Engineer: The surface this nanobody covers is a strand and neighboring helices on a Burkholderia toxin of the RelE/ParE family, from a type II toxin-antitoxin system.

The target sequence is: MRTVAYEIHFFSEQVEAGVFALPKTLTARFFAIADRMEQYGPNLGEPHTRPMGDGLYEMRLKGLEGIARVFYCAAVDRRIVMLHCFVKKTQKTPRKELETARRRLKEIRYGNL

The starting binder is: EVQLVESGGGLVQAGGSLRLFCAASGFTVSDHFTAWLRQAPGKRREWVALIYPAGVTLYAKSVKDRFTISRDNAKNTVSLQMNSLKPEDTAIYFCAKAIPLRLNKFDSWGQGTQVTVSS

A model of the two together, with the target as the first chain:
Amino acid sequence: MRTVAYEIHFFSEQVEAGVFALPKTLTARFFAIADRMEQYGPNLGEPHTRPMGDGLYEMRLKGLEGIARVFYCAAVDRRIVMLHCFVKKTQKTPRKELETARRRLKEIRYGNL
Amino acid sequence: EVQLVESGGGLVQAGGSLRLFCAASGFTVSDHFTAWLRQAPGKRREWVALIYPAGVTLYAKSVKDRFTISRDNAKNTVSLQMNSLKPEDTAIYFCAKAIPLRLNKFDSWGQGTQVTVSS
Repeated sequence: MRTVAYEIHFFSEQVEAGVFALPKTLTARFFAIADRMEQYGPNLGEPHTRPMGDGLYEMRLKGLEGIARVFYCAAVDRRIVMLHCFVKKTQKTPRKELETARRRLKEIRYGNL
Repeated sequence: EVQLVESGGGLVQAGGSLRLFCAASGFTVSDHFTAWLRQAPGKRREWVALIYPAGVTLYAKSVKDRFTISRDNAKNTVSLQMNSLKPEDTAIYFCAKAIPLRLNKFDSWGQGTQVTVSS
């Protein structure tokens, strides 16, 4: 087992299950990107990741089955927390998905119930 | 006390099949992310197959479509069916319990079972 600079966490069991329920090539791409994040940190740059402002990041998964996005944040003690996963049906991210990710980011940062 | 005991390893010809078993105690396999890992001589331990509590399965690229992970909740066991075996599959195979909500982190392993694939 290699020593890593960052640890990947999931916000909840529902987020973890959502990532693992993605179609096979999208799940494989998630693991490939996550492996690099463990070594190099939350911002791997385009085309894989981008900062969204206010400590929010977006991971872009593209595969044979389509496109998915995973929103995540950096947290204390070099943790990277997966906040929300969805399959993209249009070029624009639906506002409800972004709102969910931002609410969960606030929960991580402020310890709100 | 969490314990994992692997069995079913052995010597097999290339192209053959083998089924590994993992008997778990001290936890319920249907409540945890469980994995098969392997370690070849002189190499790092690597992830092979995963089964999530909801039944979703994932495979390393090198074994995809050849290996199948499954579990028997009544017996509290996890199995690995290995088909079309190659010499490169030669390794000690470990059954592992994952840490919840942490990607690819494991807190328990068995002693392992040797699989040897001859050419």

How do they meet?

Analyst: Numbering each chain sequentially, the binder's CDR3 loop runs along the target strand from Glu7 to Phe10, while CDR1 and CDR2 face the helical surface around target Phe20. Every structure and outcome here comes from prediction, with no affinity measured. Each step is made on the best design so far, called the reference, and compared with it.

Engineer: The L103G variant and the reference bind about equally. True or false?

Analyst: False; the variant is predicted to bind worse. Leu103 in CDR3 makes a backbone hydrogen bond with target Ile8 and nestles against Ile8, Phe10, Phe30 and Phe31. Glycine yields no reliable pose, probably because it leaves that hydrophobic patch uncovered.

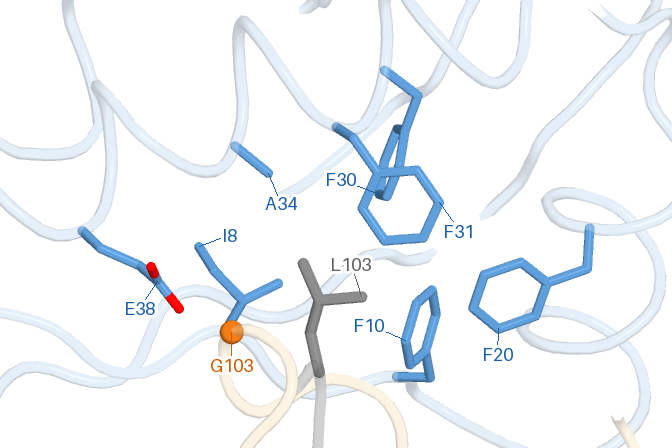
L103G is overlaid on the earlier pose near target Ile8, Phe10, Phe30 and Phe31, with the old side chain gray, the new residue orange and the target's residues blue. Dashes in these pictures mark polar contacts in a single prediction; the text goes by what most predictions agree on, which may be fewer bonds.

Engineer: F33M: keep or toss?

Analyst: Either, as predicted binding is about the same, so the reference stays. Phe33 in CDR1 rests on target Phe20, while methionine finds no lasting contact. That ring contact seems to contribute little in this design.

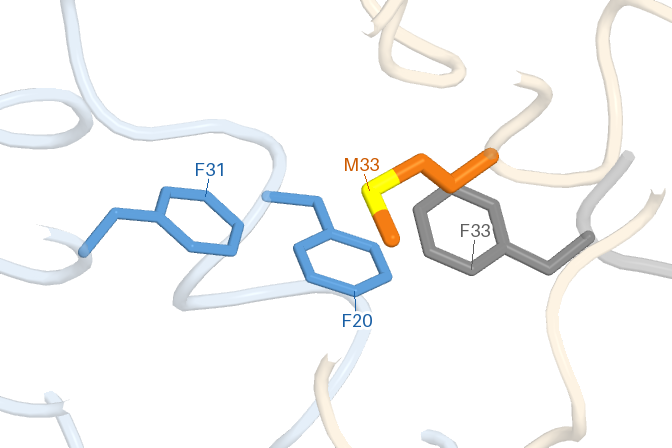
F33M is shown with target Phe20 and Phe31.

Engineer: Determine whether binding rises after Y52S.

Analyst: Yes, predicted binding rises, making this the reference. Tyr52 in CDR2 hydrogen-bonds to target Glu16 and the Ala17 backbone, and touches Ala17 and Phe20. Serine gives all that up, but binder Leu101 gains contact with target Phe10. Removing the bulky ring may let CDR3 settle better.

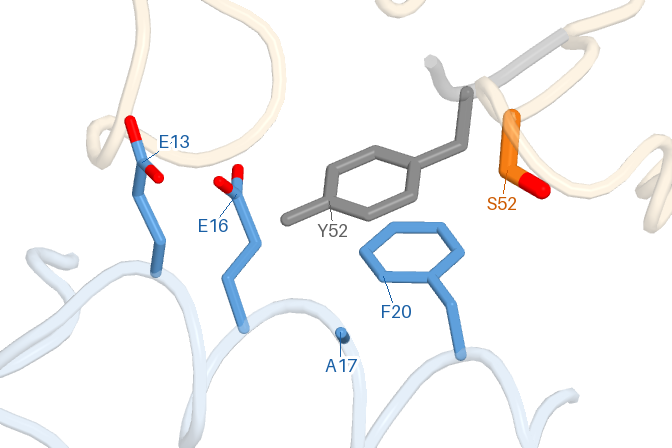
Y52S is shown with target Glu16, Ala17 and Phe20.

Engineer: Would F33Y+N104F strengthen the grip?

Analyst: Yes, the predicted gain is large, and both replacements carry forward. Position 33 still touches target Glu16 and Phe20, and position 104 in CDR3 still touches Phe31, while binder Leu103 loses contact with target Phe20 and Phe30. An aromatic ring plausibly suits Phe31 better than a polar amide does, but this step cannot divide the credit.

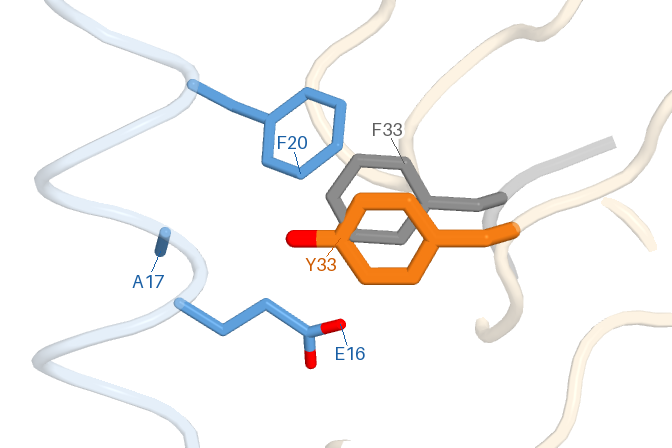
F33Y is shown with target Glu16, Ala17 and Phe20.

Engineer: Does L101N+L103I improve binding, or is it a liability?

Analyst: It's a severe predicted liability. Leu101 in CDR3 pairs its backbone with target Phe10 and lies against Ser12, Glu13 and Glu16, while binder Leu103 covers target Ile8, Phe10 and Phe31. The variant cannot be placed with confidence. Added polarity at 101, altered branching at 103, or both could be responsible.

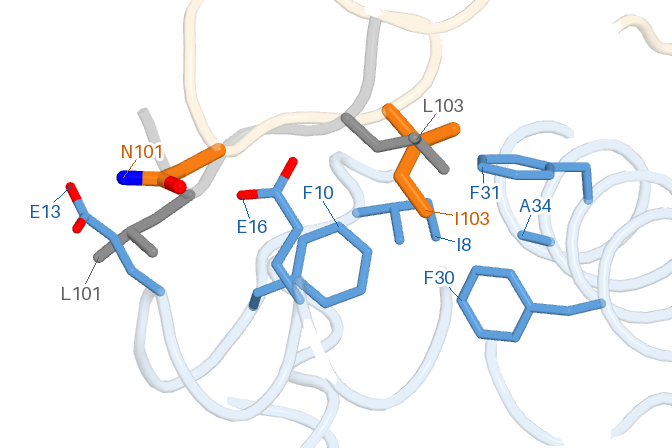
L101N+L103I is shown with target Ile8, Phe10, Glu13, Glu16 and Phe31.

Engineer: A54R leaves binding about level with the reference. True or false?

Analyst: False; it is expected to bind worse. Neither alanine nor arginine at this CDR2 position keeps in touch with the target, so the contacts don't explain the loss.

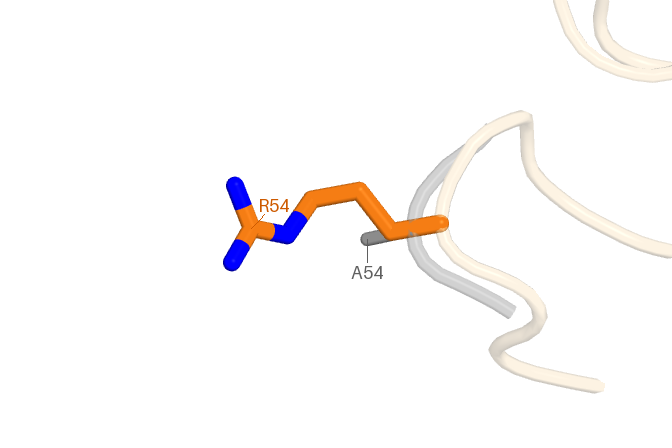
A54R is shown, with no target residue close enough to draw.

Engineer: L58Y: keep or toss?

Analyst: Keep; modelled binding improves, and this becomes the reference. Leu58 in CDR2 reaches only target Phe31 at this point. Tyrosine spans Phe20, Thr27 and Phe31 and hydrogen-bonds to the Phe20 backbone, and binder Leu103 regains target Phe20 and Phe30. A longer ring with a polar tip appears to suit this spot.

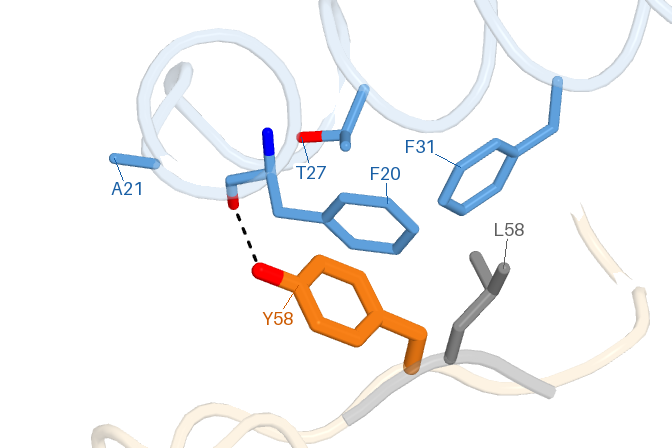
L58Y is shown with target Phe20, Thr27 and Phe31.

Engineer: Determine whether binding rises after Y33W+L103V.

Analyst: No, predicted binding falls sharply. Position 33 trades target Glu16 for Phe31, and the shorter Val103 no longer reaches target Phe20. Binder Leu50 and Tyr58 also lose Phe20, including the hydrogen bond. New contacts elsewhere, with target Lys24, Ala28 and Phe31, apparently don't compensate, though neither replacement can be blamed alone.

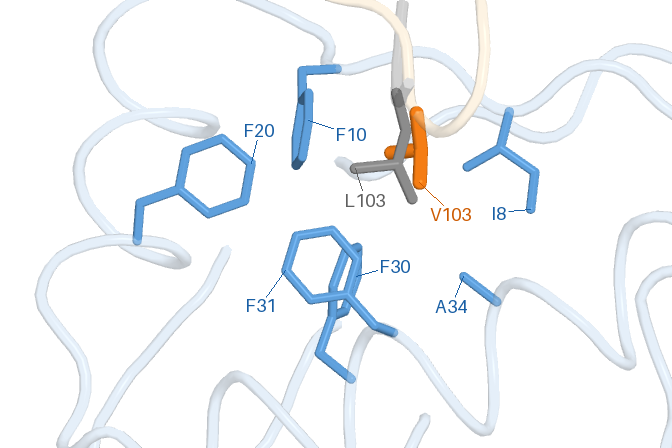
L103V is shown with target Ile8, Phe10, Phe20, Phe30 and Phe31.

Engineer: Would F104A strengthen the grip?

Analyst: No, the computed grip is much weaker. Binder Phe104 leans on target Phe31, and alanine has no stable contact. This single replacement suggests that the pairing of those rings matters greatly.

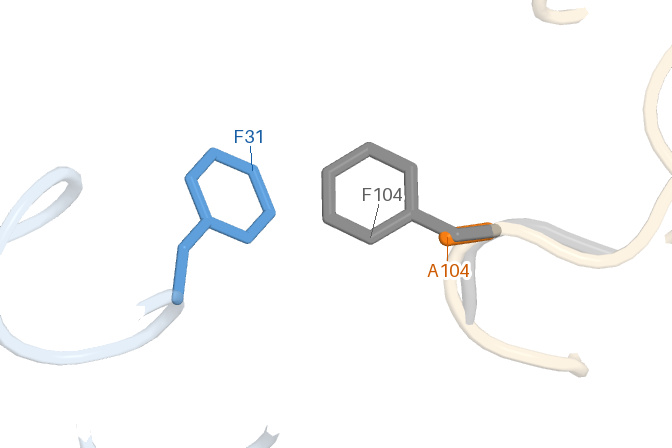
F104A is shown with target Phe31.

Engineer: Does Y33F improve binding, or is it a liability?

Analyst: It's a large liability in the prediction. Both rings touch target Glu16 and Phe20, but binder Leu103 loses target Phe31. Tyrosine is thus preferred to phenylalanine here, although its own contacts don't reveal why.

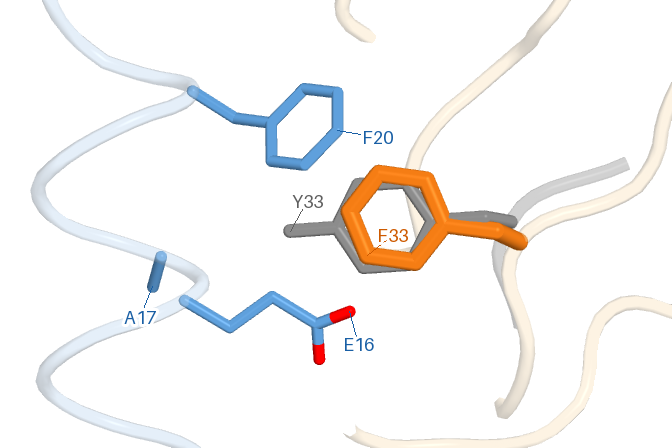
Y33F is shown with target Glu16, Ala17 and Phe20.

Engineer: The Y33N+L50I variant and the reference bind about equally. True or false?

Analyst: True, as predicted, so the reference stays. Asn33 keeps target Phe20 but loses Glu16, and position 50 in CDR2 moves from Phe20 to Phe31. The binder shifts: its Tyr58 leaves target Phe20 and Thr27, while its Ser52 picks up target Phe31 and its Val56 meets target Lys24 and Thr27. Gains may offset losses.

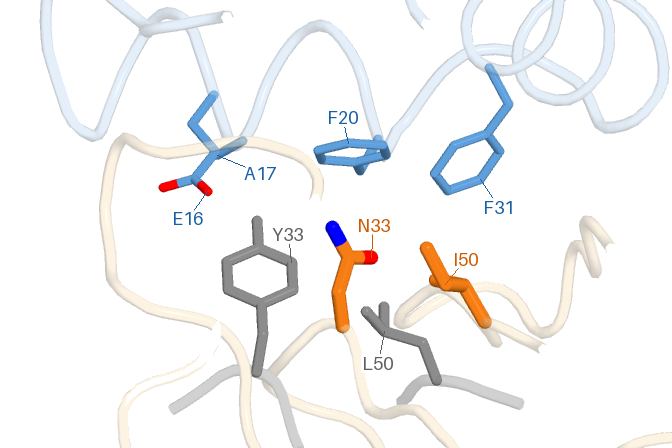
Y33N+L50I is shown with target Glu16, Phe20 and Phe31.

Engineer: Y58W: keep or toss?

Analyst: Toss; predicted binding worsens. Tryptophan covers target Phe20, Thr27 and Phe31 as tyrosine does, but lacks the hydrogen bond to the Phe20 backbone. That bond is probably part of tyrosine's advantage.

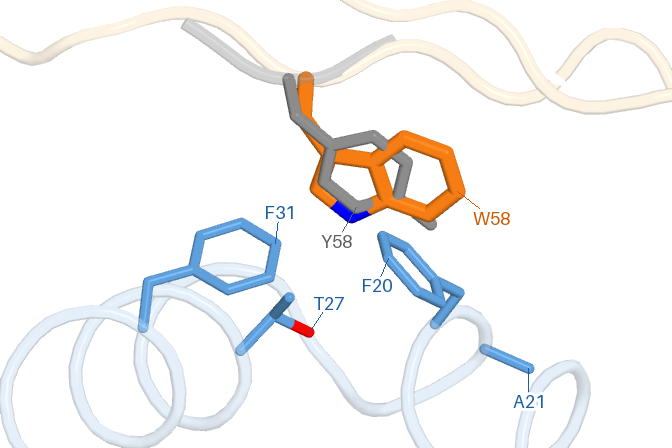
Y58W is shown with target Phe20, Thr27 and Phe31.

Engineer: Determine whether binding rises after L101Y.

Analyst: No, it is predicted to fall steeply. Binder Leu101 fits against target Phe10, Ser12, Glu13 and Glu16, with its backbone hydrogen-bonded to Phe10 and Glu16. Tyrosine gives no trustworthy pose, perhaps because its ring is too large for that space.

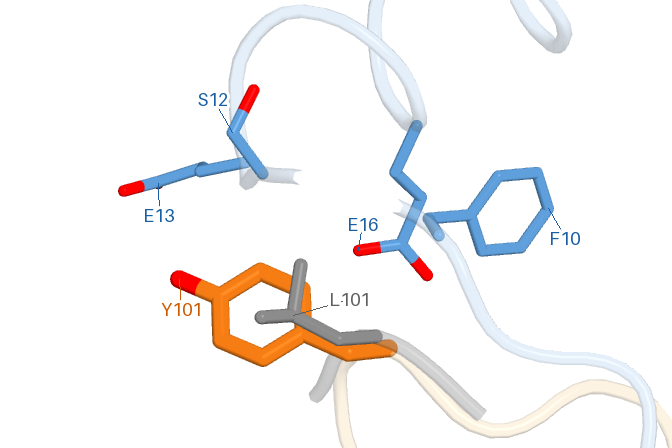
L101Y is shown with target Phe10, Ser12, Glu13 and Glu16.

Engineer: Would L101G+K105R strengthen the grip?

Analyst: No, the modelled grip weakens greatly. Gly101 keeps both backbone hydrogen bonds but loses leucine's packing, and binder Tyr33 loses target Glu16. In CDR3, Arg105 retains lysine's contact with target Glu7 and adds a salt bridge. The lost packing may outweigh that bridge, but the two effects aren't separated.

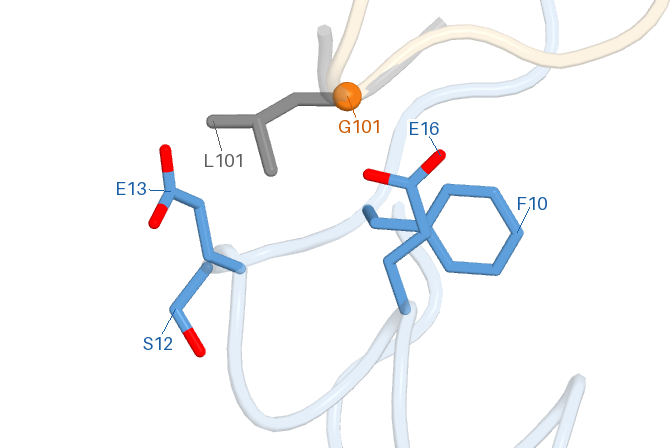
L101G is shown with target Phe10, Ser12, Glu13 and Glu16.

Engineer: Does L101F improve binding, or is it a liability?

Analyst: It's a major predicted liability. Leucine's fit between target Phe10 and Glu16 gives way to an uncertain pose. Since phenylalanine fares like tyrosine, ring bulk is a likelier problem than the hydroxyl.

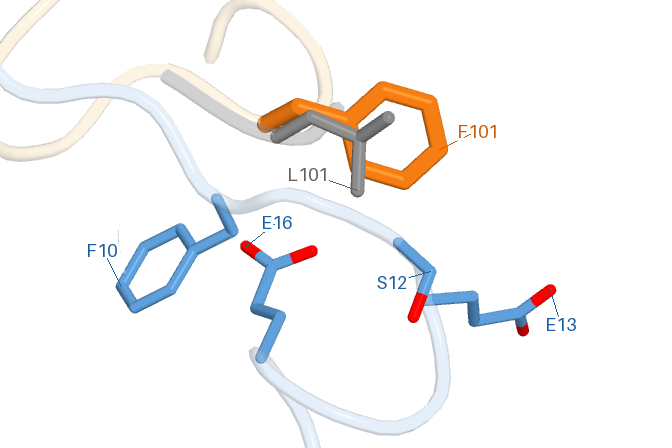
L101F is shown with target Phe10, Ser12, Glu13 and Glu16.

Engineer: Y33I binds about as well as the reference. True or false?

Analyst: True; they are computed to be about equal, and Tyr33 stays. Isoleucine keeps target Phe20 and swaps Glu16 for Phe31. The binder repositions, so its Leu50 and Tyr58 leave target Phe20, its Pro53 arrives there, and its Leu50 and Ser52 meet target Phe31. Again, a different seating may compensate for a smaller side chain.

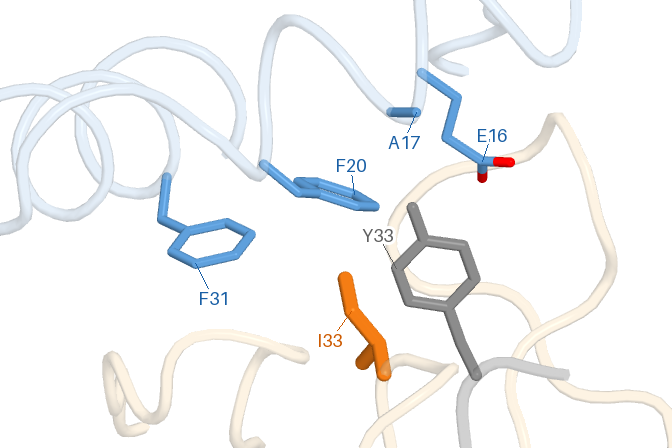
Y33I is shown with target Glu16, Phe20 and Phe31.

Engineer: F104V: keep or toss?

Analyst: Toss; expected binding is far worse. Valine only grazes target Phe31, where phenylalanine sits against it, and binder Lys105 loses target Glu7. Hydrophobicity without reach seems insufficient.

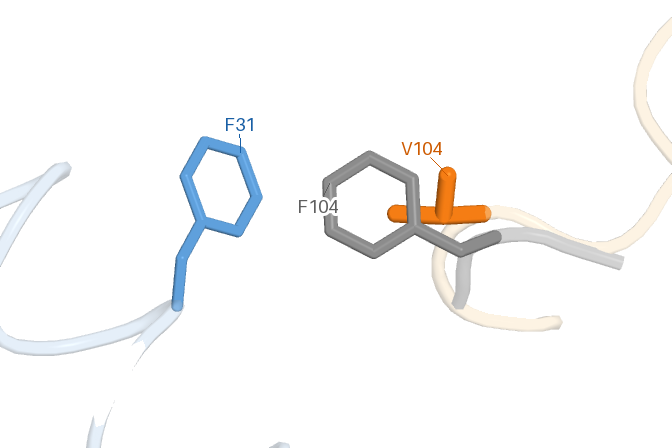
F104V is shown with target Phe31.

Engineer: Determine whether binding rises after F104W.

Analyst: No, predicted binding drops a long way. Tryptophan still touches target Phe31, but binder Leu103 loses target Phe30 and Phe31. The larger ring may disturb its neighbor's fit.

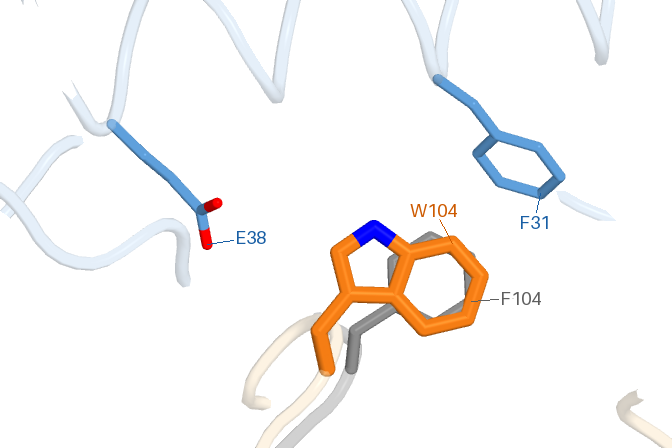
F104W is shown with target Phe31 and Glu38.

Engineer: Which design ranks best overall?

Analyst: The one carrying F33Y+Y52S+L58Y+N104F. It is predicted to bind far better than the start, with a confidently modelled interface.

Its sequence is: EVQLVESGGGLVQAGGSLRLFCAASGFTVSDHYTAWLRQAPGKRREWVALISPAGVTYYAKSVKDRFTISRDNAKNTVSLQMNSLKPEDTAIYFCAKAIPLRLFKFDSWGQGTQVTVSS

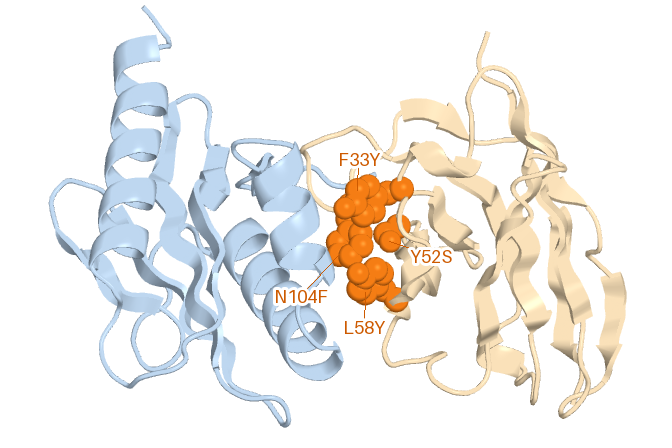
The final complex shows the target in pale blue and the binder in pale orange, with side chains that differ from the start as orange spheres.

Engineer: What does this target want from a binder?

Analyst: The predictions favor a CDR3 that pairs its backbone with target Ile8 and Phe10 and carries closely sized hydrophobic side chains. That means leucine at 101, leucine at 103 against target Ile8 and the phenylalanine cluster, and phenylalanine at 104 against target Phe31. Binder Arg102 adds a salt bridge to target Glu7, though no step tests it.

On the helices, they favor tyrosine at 58, for packing plus a hydrogen bond, and serine over tyrosine at 52. At 33, tyrosine ranks well above phenylalanine, though isoleucine matches it in a shifted pose.

They argue against aromatic rings at 101, glycine at 103, alanine, valine or tryptophan at 104, tryptophan at 58 and arginine at 54. On this surface, fit appears to count for more than added bulk.